Side-chain replacements in a nanobody designed against a DUF1040 protein

The target was a DUF1040 family protein from Bacillaceae.

Target sequence: MNEKKRETERINRMLRLFQEIWETNSDMRFFQLMDMLQREYASKKNGYGKREGFELDSKGYKFPISFVDLFYLEDNVFEEFLQEYINEVENRK

Starting nanobody, numbered sequentially along the chain: EVQLVESGGGLVQAGGSLRLSCVASGINIRLSRMAWYRQPPGNERDWVATIQFNYTMYADSVKGRFTVSRDNAKNTLYLQMNSLEPEDTATYYCWDSEHRIWGQGTLVTVSS

Folding the sequences together gives this model.
Amino acid sequence: MNEKKRETERINRMLRLFQEIWETNSDMRFFQLMDMLQREYASKKNGYGKREGFELDSKGYKFPISFVDLFYLEDNVFEEFLQEYINEVENRK
Amino acid sequence: EVQLVESGGGLVQAGGSLRLSCVASGINIRLSRMAWYRQPPGNERDWVATIQFNYTMYADSVKGRFTVSRDNAKNTLYLQMNSLEPEDTATYYCWDSEHRIWGQGTLVTVSS
């Protein structure tokens, strides 16, 4: 039996939502925008995906950082979040 | 040119509070991963706190006492230090991860 396949039409829907958010945050590089959205998702979902790691400073010492790992999150769940994010930003205006 | 300038250090009694400021120029702190470090006299630099977007992290020794924040309009990073202890005595530095630069530091002395 084949597993359920993800619909291809979601790609255009999600890209358009992403573009809308990015256009209102156009001072961000692509990966800054992605990092911001992942952190917003985790914050809304009680810390889902939050991980800790480290970065090296200019002298080579480790310092702790946080990041959000959404590798297993299904696209339909993230799409709903993107729509909610846009609606919340519009309502604050 | 990227610059970070710390201020707000001074002498304070144990149990007291201070707020440190780090004024940034040449970068947009809203978009930066920034950190506070401290260097106790005669010791190596220690990590204190990190901020990136809406997330902060703290060293165990300062959790619950220190709060990092920023004012994007002033392009300024803050470190609110409460319930200070003599072991908090150090020169405090802000650091910008992207450009890997330090400020000049501001001295905090906590007397017992």

All structures and effects described here were computed rather than measured, and real binding may differ.

Round 1 made the replacements F53W and N54R in CDR2 and came out ahead in the prediction. Like Phe53, the binder's Trp53 lay against target Met28, Gln32 and Met36, and it also hydrogen-bonded to Asp35. Binder Asn54 had only grazed the surface, whereas Arg54 formed a salt bridge with target Glu40 and a hydrogen bond with Ser43. Either set of new polar contacts could have helped. This design became the incumbent.

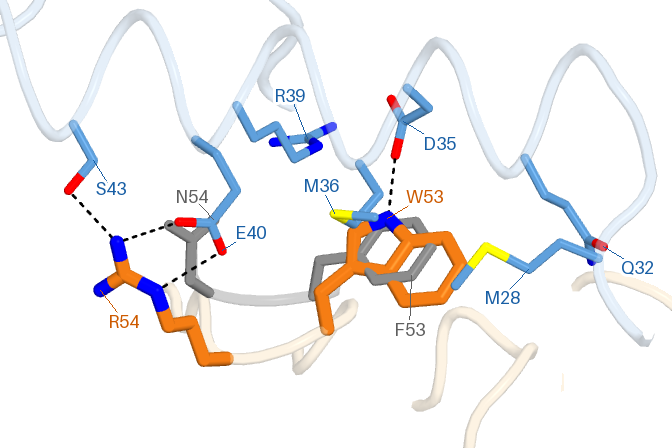
F53W and N54R near target Met28, Gln32, Asp35, Met36, Glu40 and Ser43, with old side chains gray, new ones orange and target residues blue. Each close-up shows one of several predicted models, with close polar atoms joined by dashes; the description keeps to bonds found in a majority of the models.

Round 2 tried Q52R and W53Y, for a large predicted loss. Binder Arg52 turned a hydrogen bond with target Asp35 into a salt bridge, but also put a positive charge beside target Arg39. Binder Tyr53 kept much the same partners as tryptophan. Charge repulsion or the smaller ring may have outweighed the new bridge, and the incumbent stayed.

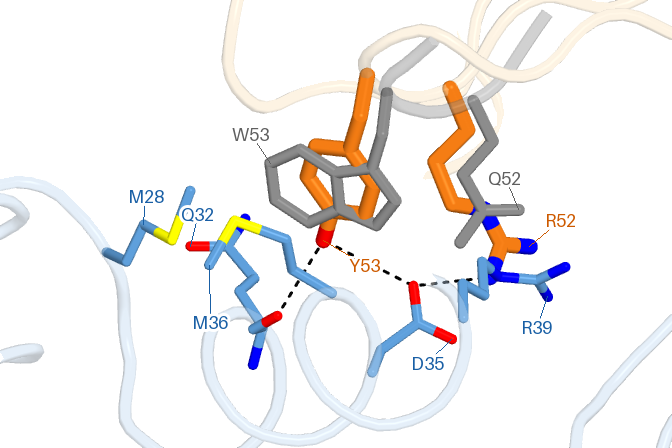
Q52R and W53Y beside target Met28, Gln32, Asp35, Met36 and Arg39.

In round 3, R33Y and Y55W were disfavored by the calculation. In CDR1, the binder traded the salt bridge between its Arg33 and target Glu55 for hydrogen bonds to target Asp35 and Arg39. Binder Trp55 reached target Lys50, Ser66 and Val68 but lacked the tyrosine's hydrogen bonds to Glu40 and the Arg39 backbone. The new packing apparently did not repay these losses, and neither replacement was kept.

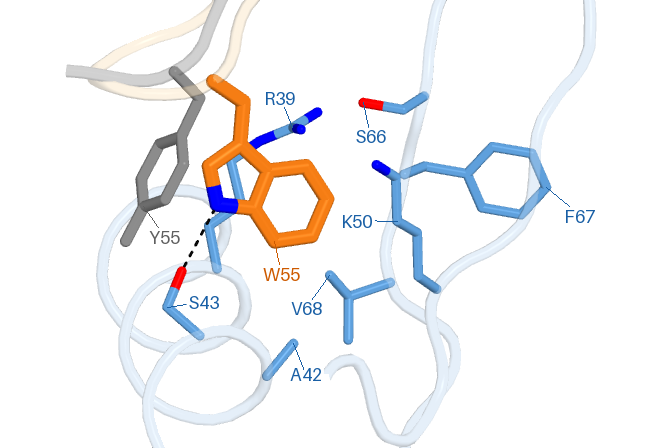
Y55W among target Arg39, Ala42, Ser43, Lys50, Ser66 and Val68.

In round 4, Y55D and R100S increased predicted affinity. Binder Asp55 gave up the tyrosine's hydrogen bonds and formed salt bridges with target Arg39 and Lys50, a basic pair well suited to a carboxylate. In CDR3, binder Arg100 had only brushed target Glu55 and Asp57, and Ser100 made no lasting contact. Charge pairing was the likelier cause of the gain, though it was not tested alone. Both replacements entered the incumbent.

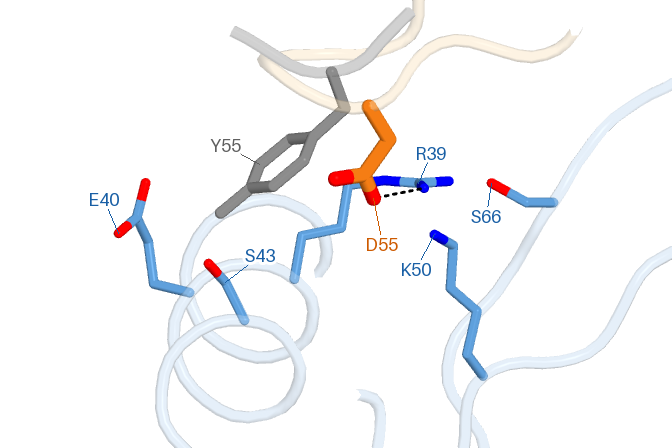
Y55D with target Arg39, Glu40, Ser43, Lys50 and Ser66.

Round 5 combined D55S with S97G and came out far behind in the prediction. Binder Ser55 could hydrogen-bond to target Arg39, but the salt bridges to Arg39 and Lys50 were gone. In CDR3, Gly97 lost the contact that serine had made with target Phe63. The result fitted a role for the negative charge, although a more flexible loop could also have contributed. The pair was dropped.

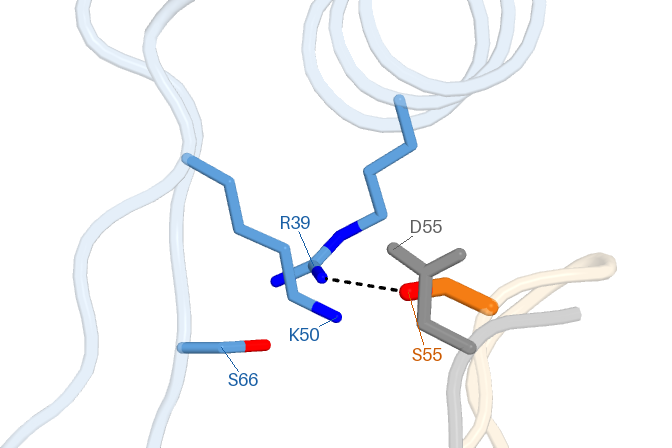
D55S near target Arg39, Lys50 and Ser66.

The round 6 design, with W53I and S97L, was predicted to bind more weakly. Binder Trp53 had spanned target Met28, Met36 and Arg39 and, in this incumbent, hydrogen-bonded to Glu40. The smaller Ile53 reached only target Gln32 and Met36. Binder Leu97 kept target Phe63 and added Glu55, which seemingly did not make up for the missing indole. The incumbent was retained.

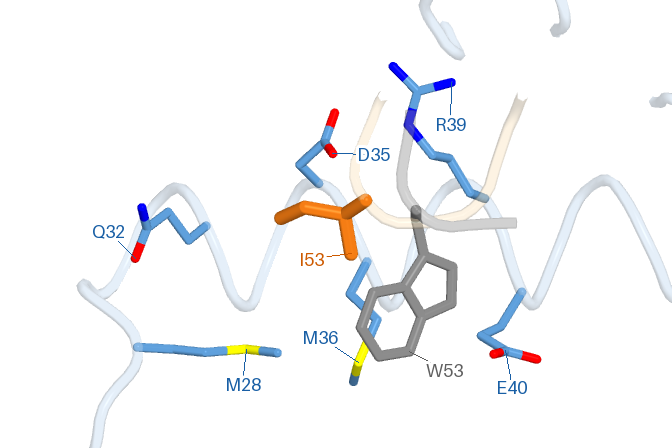
W53I against target Met28, Gln32, Met36, Arg39 and Glu40.

With Q52L and W53Y in round 7, predicted affinity decreased sharply. Binder Gln52 had rested on target Arg39 and Ile65 and hydrogen-bonded to both the backbone and side chain of Ser66. Leucine, with no polar group, kept only the Arg39 contact. Binder Tyr53 remained well engaged, bonding to target Asp35 and the Gln32 backbone in place of Glu40. The lost amide was a plausible cause, though W53Y had also featured in round 2. Both were discarded.

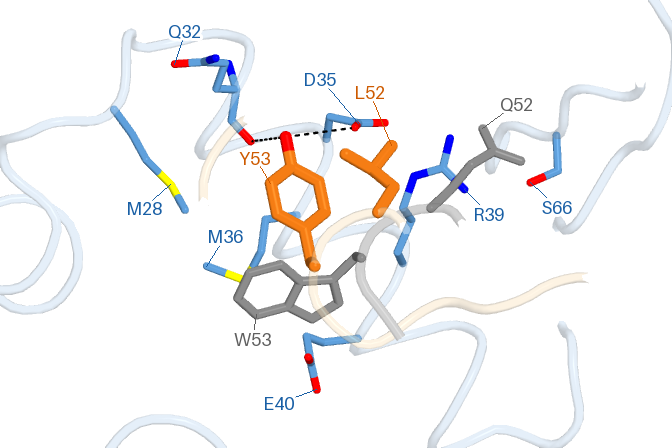
Q52L and W53Y with target Met28, Gln32, Asp35, Met36, Arg39, Glu40 and Ser66.

Round 8 introduced R33K and W95F and gave a predicted loss. Binder Arg33 had by then paired with target Asp35, while Lys33 made only a glancing contact with target Ile65. In CDR3, Trp95 had lain against target Asp57 and Phe63, and phenylalanine held neither. The nanobody also shifted on the target, suggesting that even these conservative replacements removed some support. The incumbent stood.

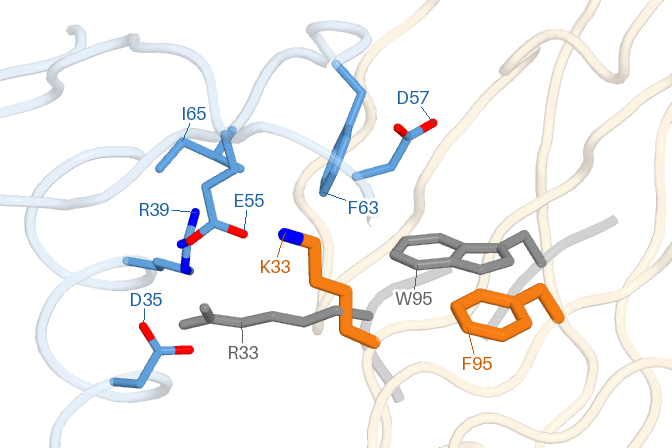
R33K and W95F near target Asp35, Arg39, Asp57, Phe63 and Ile65.

The calculation strongly disfavored Q52Y and S100T in round 9. Binder Tyr52 touched target Arg39 but lost Ile65 and the hydrogen bonds to Ser66, and binder Thr50 lost its bond to the target Pro64 backbone. Neither serine nor threonine at binder position 100 made a persistent contact, so the evidence pointed mainly to the removal of Gln52. Nothing was carried forward.

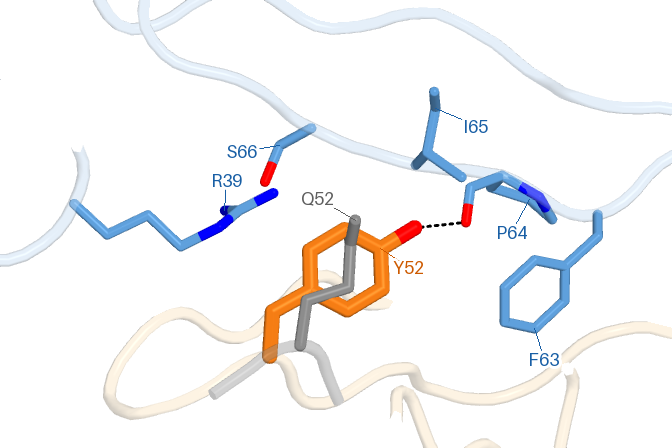
Q52Y beside target Arg39, Pro64, Ile65 and Ser66.

Round 10, with L31S and R33D in CDR1, left predicted affinity about unchanged. Binder Ser31 touched target Met28 and Gln32, where leucine had touched Asp27 and Met28. Binder Asp33 replaced the salt bridge to target Asp35 with a like-charge approach, but also removed a positive charge from beside target Arg39. These effects may have cancelled, though the contacts did not settle it. The incumbent remained.

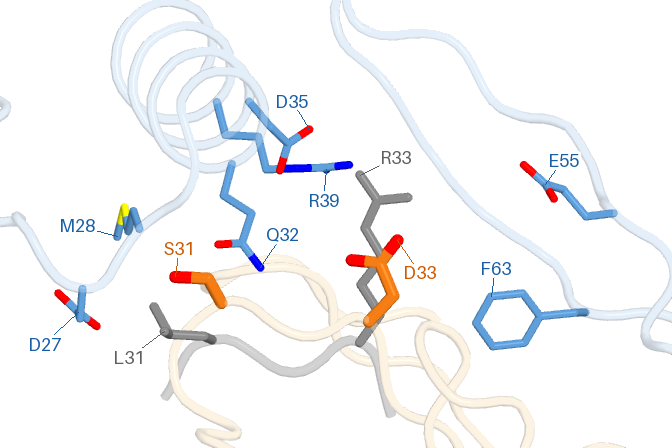
L31S and R33D with target Asp27, Met28, Gln32, Asp35 and Arg39.

T50W and D55Q, in round 11, produced a large predicted loss. Binder Trp50 leaned on target Pro64 without threonine's hydrogen bond to its backbone. Binder Gln55 bonded to target Glu40 but could not form the salt bridges to Arg39 and Lys50. Binder Gln52 also switched from target Ser66 to other partners. Both added bulk and lost charge may have mattered, and the pair was set aside.

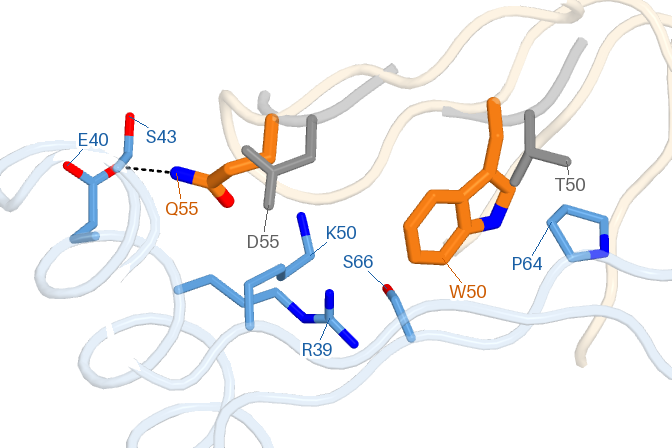
T50W and D55Q near target Arg39, Glu40, Lys50, Pro64 and Ser66.

Round 12 tested R30N and R54H, which came out behind in the prediction. Binder Arg30 had formed a salt bridge with target Asp27 and a hydrogen bond with Asn25, and the shorter asparagine made neither. Binder His54 kept a hydrogen bond to target Glu40 in place of a salt bridge. Each replacement took a positive partner from an acidic residue, a likely cost. The incumbent kept both arginines.

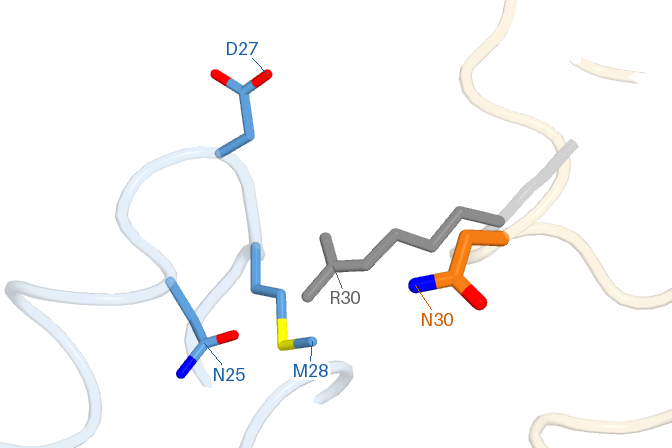
R30N beside target Asn25, Asp27 and Met28.

Round 13 tested L31N and S97P, which were favored by the calculation. Binder Asn31 stayed against target Met28, hydrogen-bonded to Asp27 where leucine had merely packed, and gained a backbone hydrogen bond with Gln32. Binder Pro97 touched target Phe63 as serine had. In the framework, Tyr37 gained a bond to target Asp57 and Trp47 a contact with target Phe63. A better polar match, a stiffer CDR3 or both could explain the gain. This design became the incumbent.

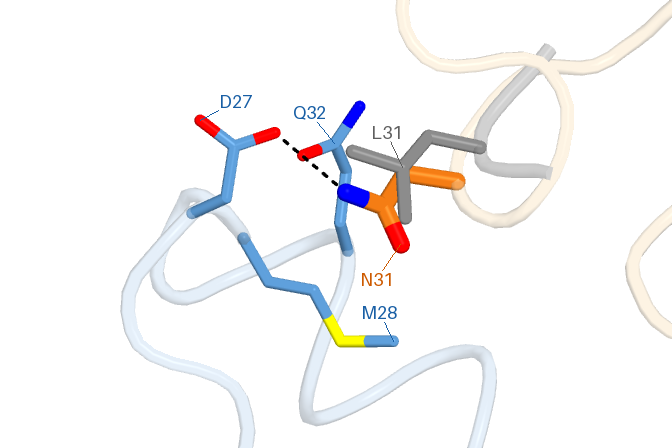
L31N with target Asp27, Met28 and Gln32.

With T50L and M57W, the round 14 design was predicted to bind much more weakly. Binder Leu50 lacked the hydroxyl that had bonded to the target Pro64 backbone. Binder Met57 had lain along target Glu52, Pro64, Ile65 and Ser66, whereas tryptophan met only Pro64 and Ser66. A small polar residue and a flexible one seemed to fit this strand surface better, and the incumbent was unchanged.

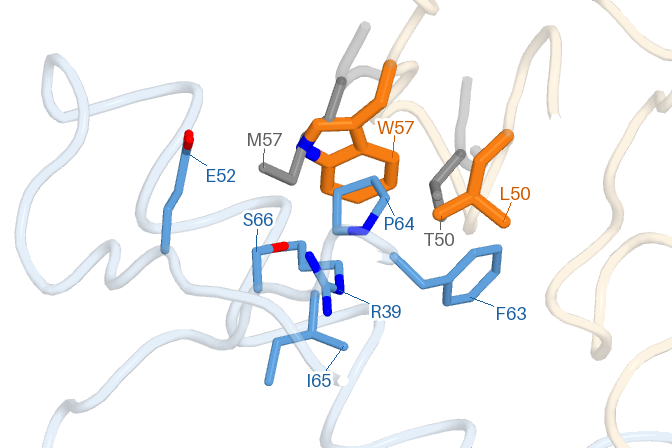
T50L and M57W along target Glu52, Pro64, Ile65 and Ser66.

In round 15, N28R and N31M came out about level with the incumbent in the prediction. Binder Arg28 converted a hydrogen bond with target Asp27 into a salt bridge. Binder Met31 touched target Asp27, Met28 and Gln32 but lost the hydrogen bonds seen with asparagine. One change may have offset the other, or both positions may simply have been tolerant. Neither was adopted.

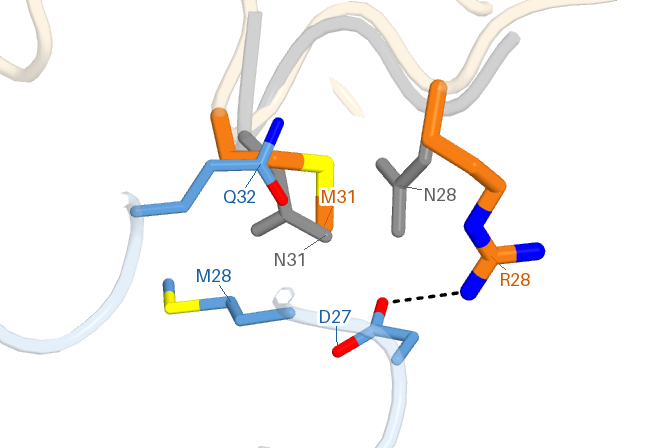
N28R and N31M near target Asp27, Met28 and Gln32.

Round 16 paired R33K with P97L, and predicted affinity decreased. In this incumbent, binder Arg33 formed a salt bridge with target Glu55 and rested on Ile65. Lysine lost both while remaining near the positive charge of target Arg39. Binder Leu97 still met target Phe63 but would have lacked proline's rigidity. Either change could have been responsible, and both were dropped.

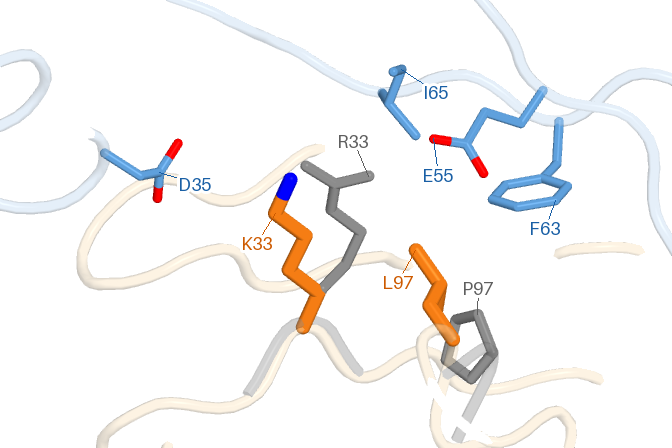
R33K and P97L with target Asp35, Glu55, Phe63 and Ile65.

R33F and M57F fell far behind in the prediction in round 17. Binder Phe33 lost target Glu55 and Ile65 and scarcely reached Asp35, while binder Phe57 retained only target Ser66. Hydrogen bonds from binder Thr50 to the target Pro64 backbone and from binder Gln52 to the target Ser66 side chain also disappeared. The rigid rings appeared to disturb the fit along the strand, and the incumbent stayed.

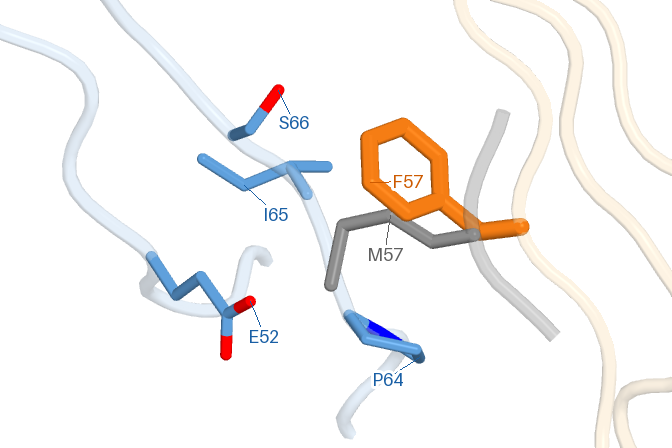
M57F against target Glu52, Pro64, Ile65 and Ser66.

Round 18 made R54Y and E98D, with a large predicted loss. Binder Tyr54 touched target Glu40 without arginine's salt bridge. Binder Asp98 kept its charge but lost the bridge to target Arg29, probably because it was one methylene shorter than glutamate. Losing ion pairs in both CDR2 and CDR3 was a reasonable explanation, and neither replacement was kept.

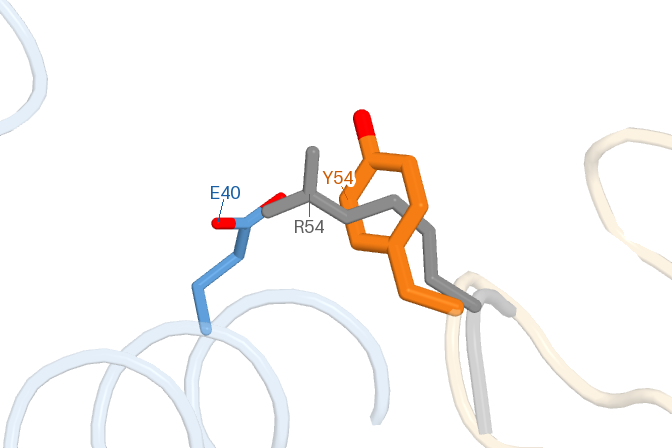
R54Y beside target Glu40.

The best design overall was the incumbent from round 13, carrying L31N, F53W, N54R, Y55D, S97P and R100S. It came out far ahead of the starting nanobody in the prediction, and its interface was modelled with confidence.

Final sequence: EVQLVESGGGLVQAGGSLRLSCVASGINIRNSRMAWYRQPPGNERDWVATIQWRDTMYADSVKGRFTVSRDNAKNTLYLQMNSLEPEDTATYYCWDPEHSIWGQGTLVTVSS

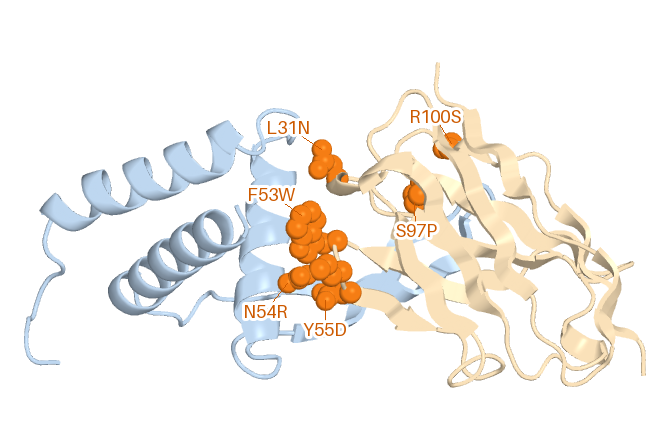
The whole final complex, with the target pale blue, the binder pale orange and side chains that differ from the start as orange spheres.

Since replacements always came in pairs, the preferences of single positions remained inferences. The predictions favored an interface built around CDR2. Along the target strand from Pro64 to Ser66, they favored binder Thr50 and Gln52 for hydrogen bonds and flexible Met57 for packing. They also favored a broad indole at binder position 53 over target Met28 and Met36, a positive side chain at 54 facing target Glu40, and a carboxylate at 55 between target Arg39 and Lys50.

Around that core, the favored binder offered Arg30 and Asn31 to the target's Asn25 and Asp27 loop, Trp95 and Pro97 to target Asp57 and Phe63, and a long acidic Glu98 to target Arg29. Binder position 31 appeared fairly tolerant, and position 100 needed no contact. Arginine was never bettered at binder position 33, although aspartate matched it in one pairing. The calculations disfavored designs that replaced binder Gln52, put bulkier groups at 50 or 57, shrank the side chain at 53, neutralized 54 or 55, or shortened a charged side chain until it no longer reached its partner.